The target is a DUF1307 domain-containing protein from Erysipelotrichaceae.

Target sequence: MKKLLAGALIALTLCGCGSKAVETKTATCTNTTKQNGLTMDITTKYDYQDKTVVKQTQDAVITAKDKENYDFAKKYMESANMKDSTKDMKGVTYELKYDEEKLQVSEIMSIDFTKISADDYNTVTNGQANIDGKRFKIDLDKTINGMKASGFKCEL

Starting minibinder: GAAEKLLASLAFFFSVFGQNDKRKQKIFIKYLLKNKDEELIKQIEEILKQAEKEPDKYSDNEKKVIEALREALEEYKKAQ

A model of the two together, with the target as the first chain:
């Protein structure tokens, strides 16, 4: 039985690549959940070359219906802020943003898979990736299928 | 269904935001429950029922979220 955690199924391959130019394309996966005055919109974009994911960008947005829900979401997200834990990771960018007019808290994280270490990737996935090795490749088809199994809508 | 989507969304939310702490998960879940959303309560109860039937279906992280849901719902009901 497949278990989908953090929205990514990790497939490791060792690939010897030619030196020809390869076009980068983007797949987009989205999920929206509404719960008691909070709307949680998650958009994950996968940049890929052939069948290998080379970059992941995740935009997670909490929109609150009122100030009380916004204040809670802001405090909650501040307690989960990953800026310090990711600041020294190669290939990782992290930003937490607040919009007081729209009552939105946005978390944006990108991972460059050509730069991030396996250890760092295991850390940002809370151990769910469990990758052992120096270099790894993320399979596009397995990643997209895992996201769909989690209820995400994906467009390539 | 809806209960399956809720569990997946919460597990994903907590993994994204670094919240692998049951205490923090319960705080968030209790906040969702504060408005007495009967549909949310029903979905949580369905998740708990499904987890009893098929405990081996779930990952360790999903099991942690399921336990946080169970405890948060119990504590919410006692406070009513």
């Amino acid at each position: 039985m497949k278990k989908l955690l953090a929205g990514a199924l990790i497939a490791l391959t060792l690939c010897g690549c030619g030196s020809k130019a390869v076009e980068t394309k983007t797949a987009t996966c989205t999920n929206t959940t509404k719960q008691n005055g909070l709307t949680m919109d998650i958009t994950t974009k996968y940049d890929y070359q052939d069948k290998t994911v080379v970059k992941q960008t995740q935009d997670a947005v909490i929109t609150a219906k009122d100030k009380e829900n916004y204040d809670f979401a802001k405090k909650y997200m501040e307690s989960a802020n990953m800026k310090d834990s990711t600041k020294d990771m190669k290939g990782v960018t992290y930003e937490l943003k607040y919009d007081e007019e729209k009552l939105q808290v946005s978390e944006i994280m990108s991972i460059d898979f050509t730069k991030i270490s396996a250890d760092d990737y295991n850390t940002v996935t809370n151990g769910q990736a469990n990758i052992d090795g120096k270099r790894f490749k993320i399979d596009l088809d397995k990643t997209i299928n895992g996201m769909k199994a989690s209820g995400f809508k994906c467009e390539l | 269904g809806a209960a399956e989507k809720l569990l997946a969304s919460l597990a994903f939310f907590f993994s994204v935001f670094g919240q692998n702490d049951k205490r923090k998960q319960k705080i968030f879940i209790k906040y969702l429950l504060k408005n007495k959303d009967e549909e949310l309560i029903k979905q949580i109860e369905e998740i708990l029922k499904q987890a009893e039937k098929e405990p081996d279906k779930y990952s360790d992280n999903e099991k942690k979220v399921i336990e946080a849901l169970r405890e948060a719902l119990e504590e919410y009901k006692k406070a009513q």

Every structure and outcome here is a computational prediction, and none comes from an experiment.

## Candidate 1: V16D, Q19W, Y31S

In the starting binder, our first reference, Val16 touches the target's Gln58, and Gln19 its Tyr76 and Ala80. Tyr31 rests against target Leu38, Asn69 and Phe72, hydrogen-bonding to Asn69. The candidate ranks lower, with no reliable placement on the target. Losing the tyrosine ring or burying an aspartate could each be costly.

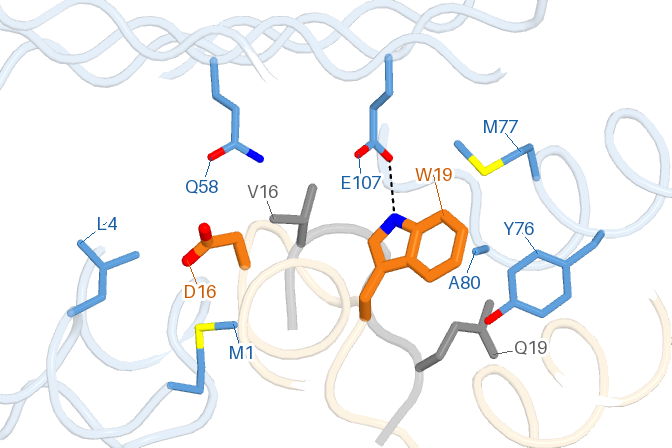
Q19W and V16D near target Gln58, Tyr76 and Ala80, with old side chains gray, new ones orange and target residues blue. Dashes in these pictures mark polar contacts in a single prediction; a bond that most other predictions lack is treated as absent in the text.

## Candidate 2: F12Y, F14Q, F17R

Binder Phe12 contacts the target's Ile42, Gln58 and Phe152, and Phe17 its Ala60, Met77 and Glu107, while Phe14 only grazes the surface. Predicted binding is worse, and the docking is uncertain. Polar groups may suit these largely greasy sites poorly.

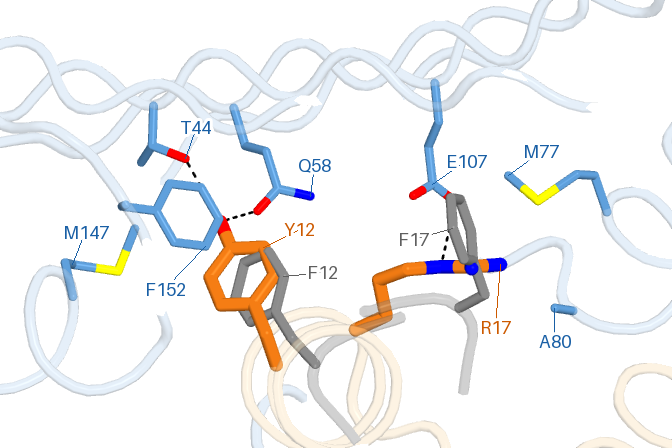
F12Y and F17R with target Gln58, Met77, Glu107 and Phe152.

## Candidate 3: F14M, G18Q, Y31Q

Binder Phe14 and Gly18 make only glancing contacts, whereas Tyr31 holds target Leu38, Asn69 and Phe72. This one comes out behind in the prediction, without a settled position. Glutamine can hydrogen-bond but lacks tyrosine's flat ring, which may be the problem.

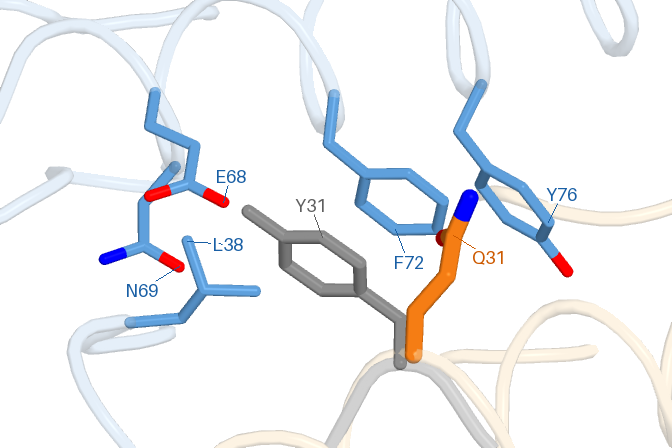
Y31Q overlaid on the reference pose, by target Leu38, Asn69 and Phe72.

## Candidate 4: F14L, L32F

Binder Phe14 brushes target Tyr76 and Asn126. Leu32 leans on the target's Gln35 and makes a backbone hydrogen bond to its Asn36. The pair ranks lower and cannot be docked reliably. Both swaps stay hydrophobic, and the contacts offer no clear explanation.

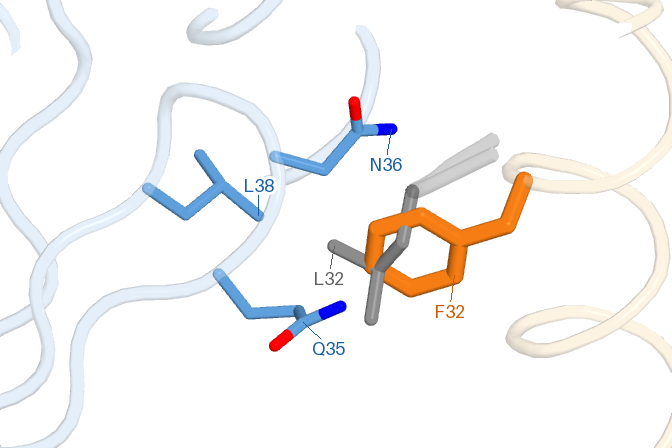
L32F beside target Gln35, Asn36 and Leu38.

## Candidate 5: F28A, D37S

Binder Phe28 nestles among the target's Met40, Phe72 and Tyr76, while Asp37 just reaches its Asn36. The candidate is predicted to bind worse, with no dependable arrangement. Alanine probably leaves a gap where the ring sat.

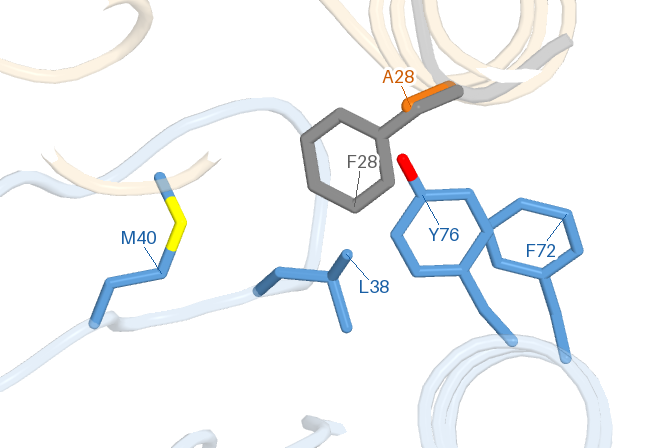
F28A overlaid on the reference pose, among target Met40, Phe72 and Tyr76.

## Candidate 6: L33F, K57F

Both binder positions are peripheral: Leu33 skims target Asn36, and Lys57 target Met1 and Lys3. The result ranks lower, and its placement is unclear. Such faint contacts do not account for the drop.

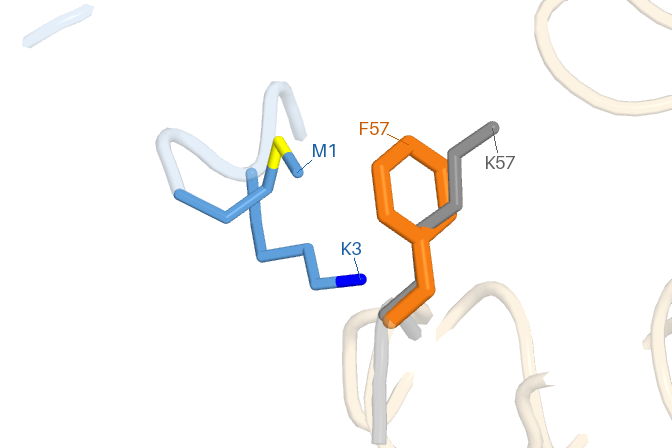
K57F overlaid on the reference pose, near target Met1 and Lys3.

## Candidate 7: S9Q, Q19Y

Binder Ser9 hydrogen-bonds to target Asn31, and Gln19 lies against target Tyr76 and Ala80. The prediction puts this candidate behind, with no convincing docking. Glutamine may be too long for serine's bond, or tyrosine, like tryptophan earlier, may fit position 19 badly.

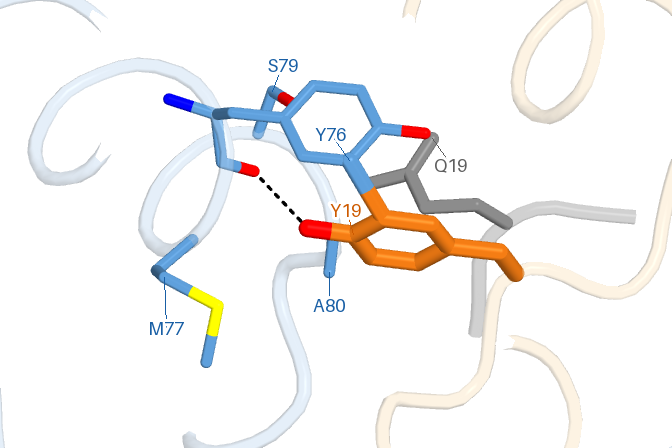
Q19Y beside target Tyr76, Met77, Ser79 and Ala80.

## Candidate 8: F28Y, L32F, D37A

Binder Phe28 sits against target Met40, Phe72 and Tyr76, Leu32 meets target Gln35 and Asn36, and Asp37 hardly participates. The candidate ranks about level, so the reference stays.

The binder shifts. Its Tyr28 hydrogen-bonds to target Gln35 and keeps both aromatic neighbors, its Phe32 reaches target Asn36, Leu38 and Phe72, and its Ala37 stays clear. Contacts lost at binder Phe13 and Val16 may offset the gains. L32F is evidently tolerable in this company.

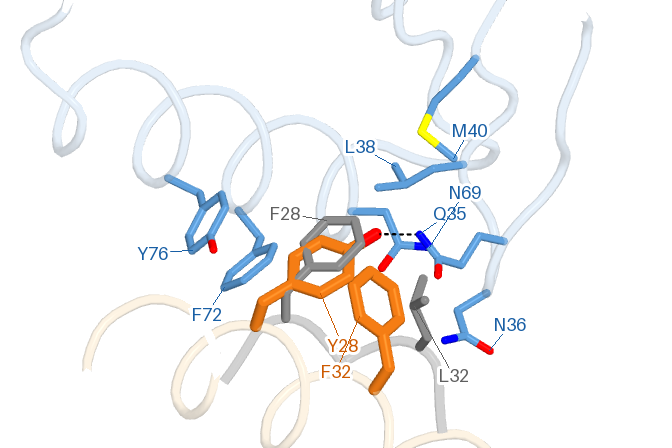
F28Y and L32F with target Gln35, Leu38, Phe72 and Tyr76.

## Candidate 9: F12I, F13M, F17A

Three rings on the binder's first helix change. Phe12 touches the target's Ile42, Gln58 and Phe152; Phe13 its Met40, Ile62 and Tyr76; and Phe17 its Ala60, Met77 and Glu107. The candidate ranks far higher and becomes the reference.

In a shifted pose, Ile12 meets target Asn31 and Phe152, Met13 lies across target Thr33, Gln35 and Met40, and Ala17 makes only light contact. Smaller nonpolar side chains may let the helix settle against the target's strands, though no single swap can take the credit.

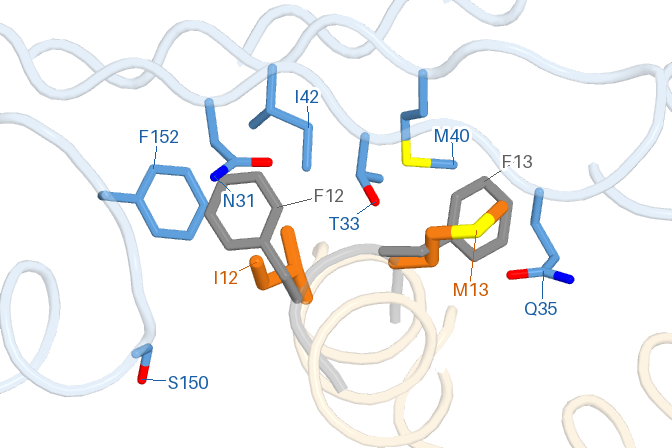
F12I and F13M by target Asn31, Thr33, Met40 and Phe152, with the old binder overlaid on the new pose.

## Candidate 10: S15D, Y31E

Binder Ser15 now has no lasting contact, while Tyr31 bonds to target Asn69 and rests on target Phe72. Predicted binding is far worse, and the placement becomes unreliable. Glutamate removes the ring and may also be repelled by the target's nearby Glu68.

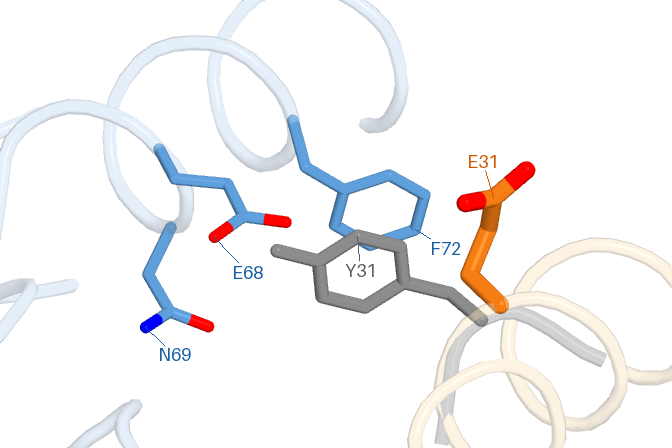
Y31E overlaid on the reference pose, near target Glu68, Asn69 and Phe72.

## Candidate 11: F14M, N61R

Binder Phe14 grazes target Tyr76, and Asn61 grazes target Gln128. The ranking is essentially unchanged, and neither swap is kept. Arg61 lies more fully against that glutamine, Met14 has no regular partner, and contacts elsewhere are traded. Both positions appear marginal.

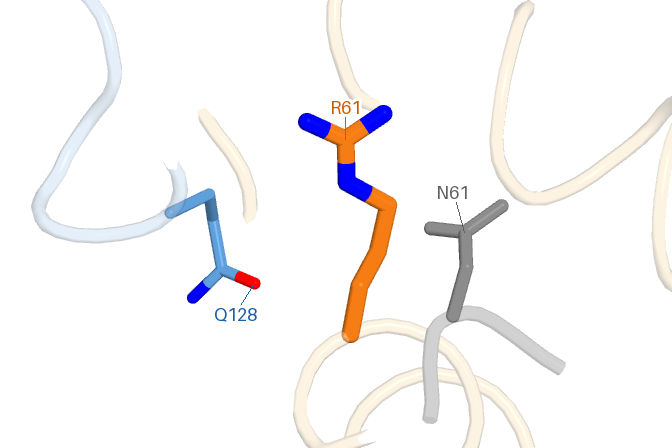
N61R beside target Gln128.

## Candidate 12: M13T, G18V

Binder Met13 spans the target's Thr33, Gln35 and Met40, while Gly18 skims its Ala80, Met82 and Val124. This candidate falls far behind in the prediction, with no clear docking. Threonine may lack methionine's reach, and valine may crowd the space glycine leaves.

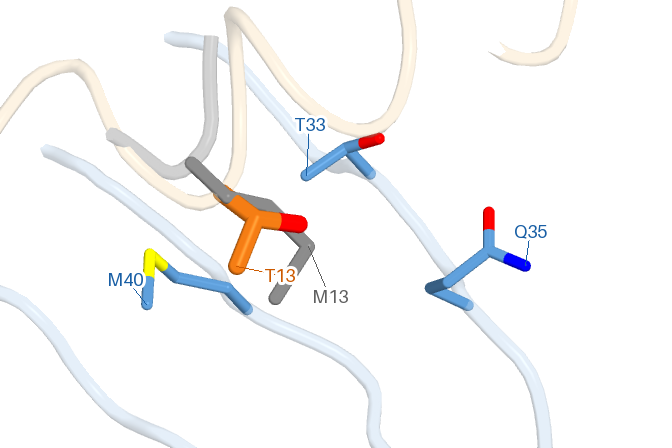
M13T overlaid on the reference pose, by target Thr33, Gln35 and Met40.

## Candidate 13: V16I, Y31D

Binder Val16 now fits against target Met40, Ile42 and Ala60, and Tyr31 contacts target Asn69 and Phe72. The candidate ranks far lower and finds no trustworthy position. Isoleucine may be too large, but every replacement of Tyr31 has accompanied a drop, making the lost ring a strong suspect.

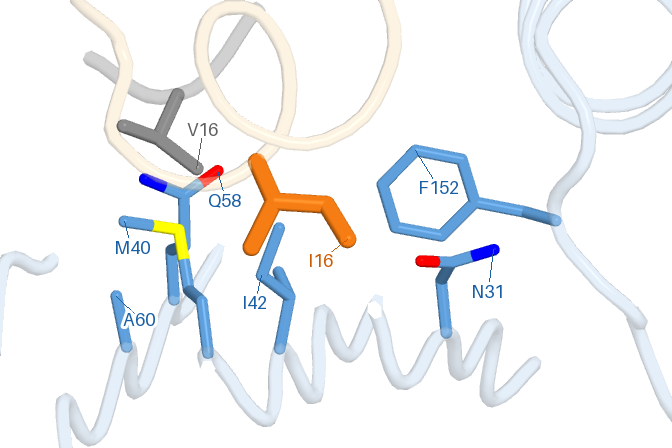
V16I overlaid on the reference pose, among target Met40, Ile42 and Ala60.

## Candidate 14: Q25D, I27T

Binder Gln25 has no consistent contact, and Ile27 touches target Phe72. This pair comes out ahead in the prediction and joins the reference.

Thr27 keeps that contact, and Asp25 just brushes target Tyr76. Elsewhere, binder Val16 and Ala17 gain target Met77, while binder Gln19 loses Tyr76. The swapped residues' own contacts explain little, so the benefit may be indirect.

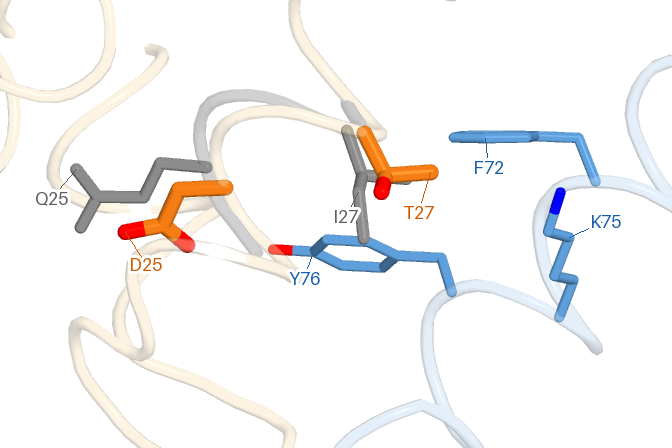
I27T and Q25D near target Phe72, Lys75 and Tyr76.

## Candidate 15: F28W, L32P, D60M

Binder Phe28 sits among the target's Gln35, Leu38, Phe72 and Tyr76. Leu32 touches target Gln35 and Asn36, and Asp60 has no steady partner. The candidate is predicted to bind far worse.

The binder adopts a different pose, with Trp28 and Pro32 only grazing other parts of the target and Met60 uninvolved. Proline probably disrupts the second helix, and tryptophan may overfill its site.

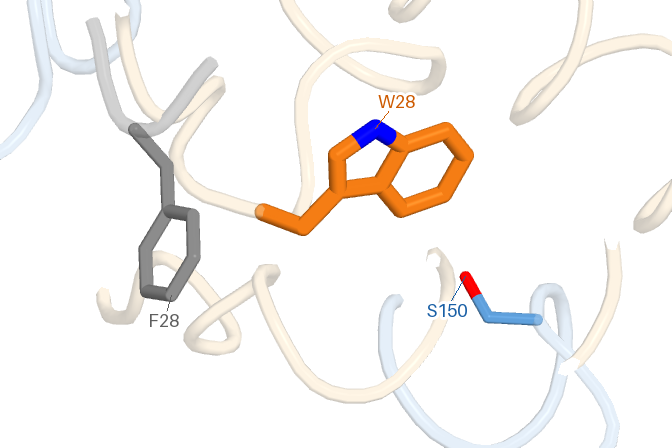
F28W near target Ser150, with the old binder overlaid on the new pose.

## Candidate 16: Q19R, K24L

Binder Gln19 makes a backbone hydrogen bond to target Asn126, and Lys24 both touches and hydrogen-bonds to target Tyr76. The candidate ranks higher and becomes the reference.

Arg19 keeps the backbone bond, lies against target Met82 and forms a salt bridge with target Glu107. Leu24 covers target Tyr76, Ser79 and Ala80. Arginine offers a flexible, charged reach that the rings tried earlier lacked, and leucine suits a mostly nonpolar helix face, so either or both may help.

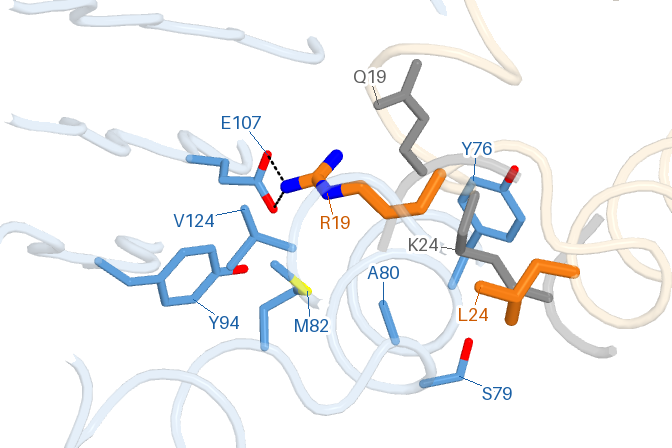
Q19R and K24L with target Tyr76, Ala80, Met82 and Glu107.

## The overall best design

Candidate 16 is the best, carrying F12I, F13M, F17A, Q25D, I27T, Q19R and K24L. It ranks far above the start, with a confidently predicted interface.

Final sequence: GAAEKLLASLAIMFSVAGRNDKRLDKTFIKYLLKNKDEELIKQIEEILKQAEKEPDKYSDNEKKVIEALREALEEYKKAQ

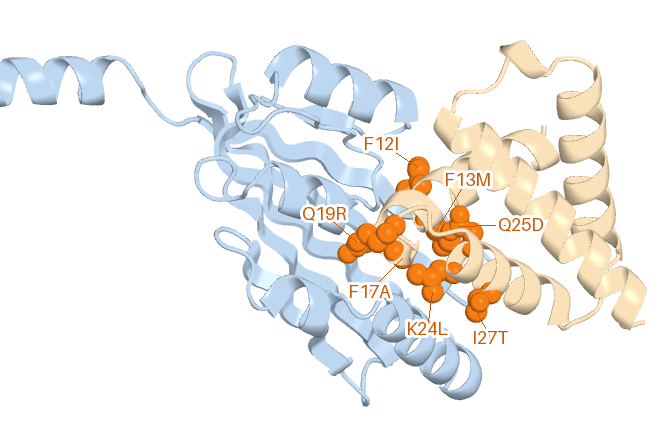
The final complex, with the target pale blue, the binder pale orange and side chains changed from the start as orange spheres.

## What this target wants

On the binder's first helix, the predictions favor modest nonpolar side chains: Ile12 against target Phe152, Met13 and Val16 against target Met40, and little Ala17 against target Tyr76 and Met77. On the second, they favor Leu24 by target Tyr76, and rings at 28 and 31 against target Leu38 and Phe72. Phenylalanine or tyrosine serves at 28, while only tyrosine has held up at 31.

Polar contacts surround this modelled core. Binder Ser9 hydrogen-bonds to target Thr33 and Gln35, while binder Arg19 and Lys34 pair with target Glu107 and Glu68, respectively.

Most swaps came in groups, so the cautions are inferences. The predictions argue against keeping all three rings at binder positions 12, 13 and 17, putting charges at 16 or 17, adding aromatics at 19, using alanine or tryptophan at 28, removing Tyr31, or placing proline in the second helix.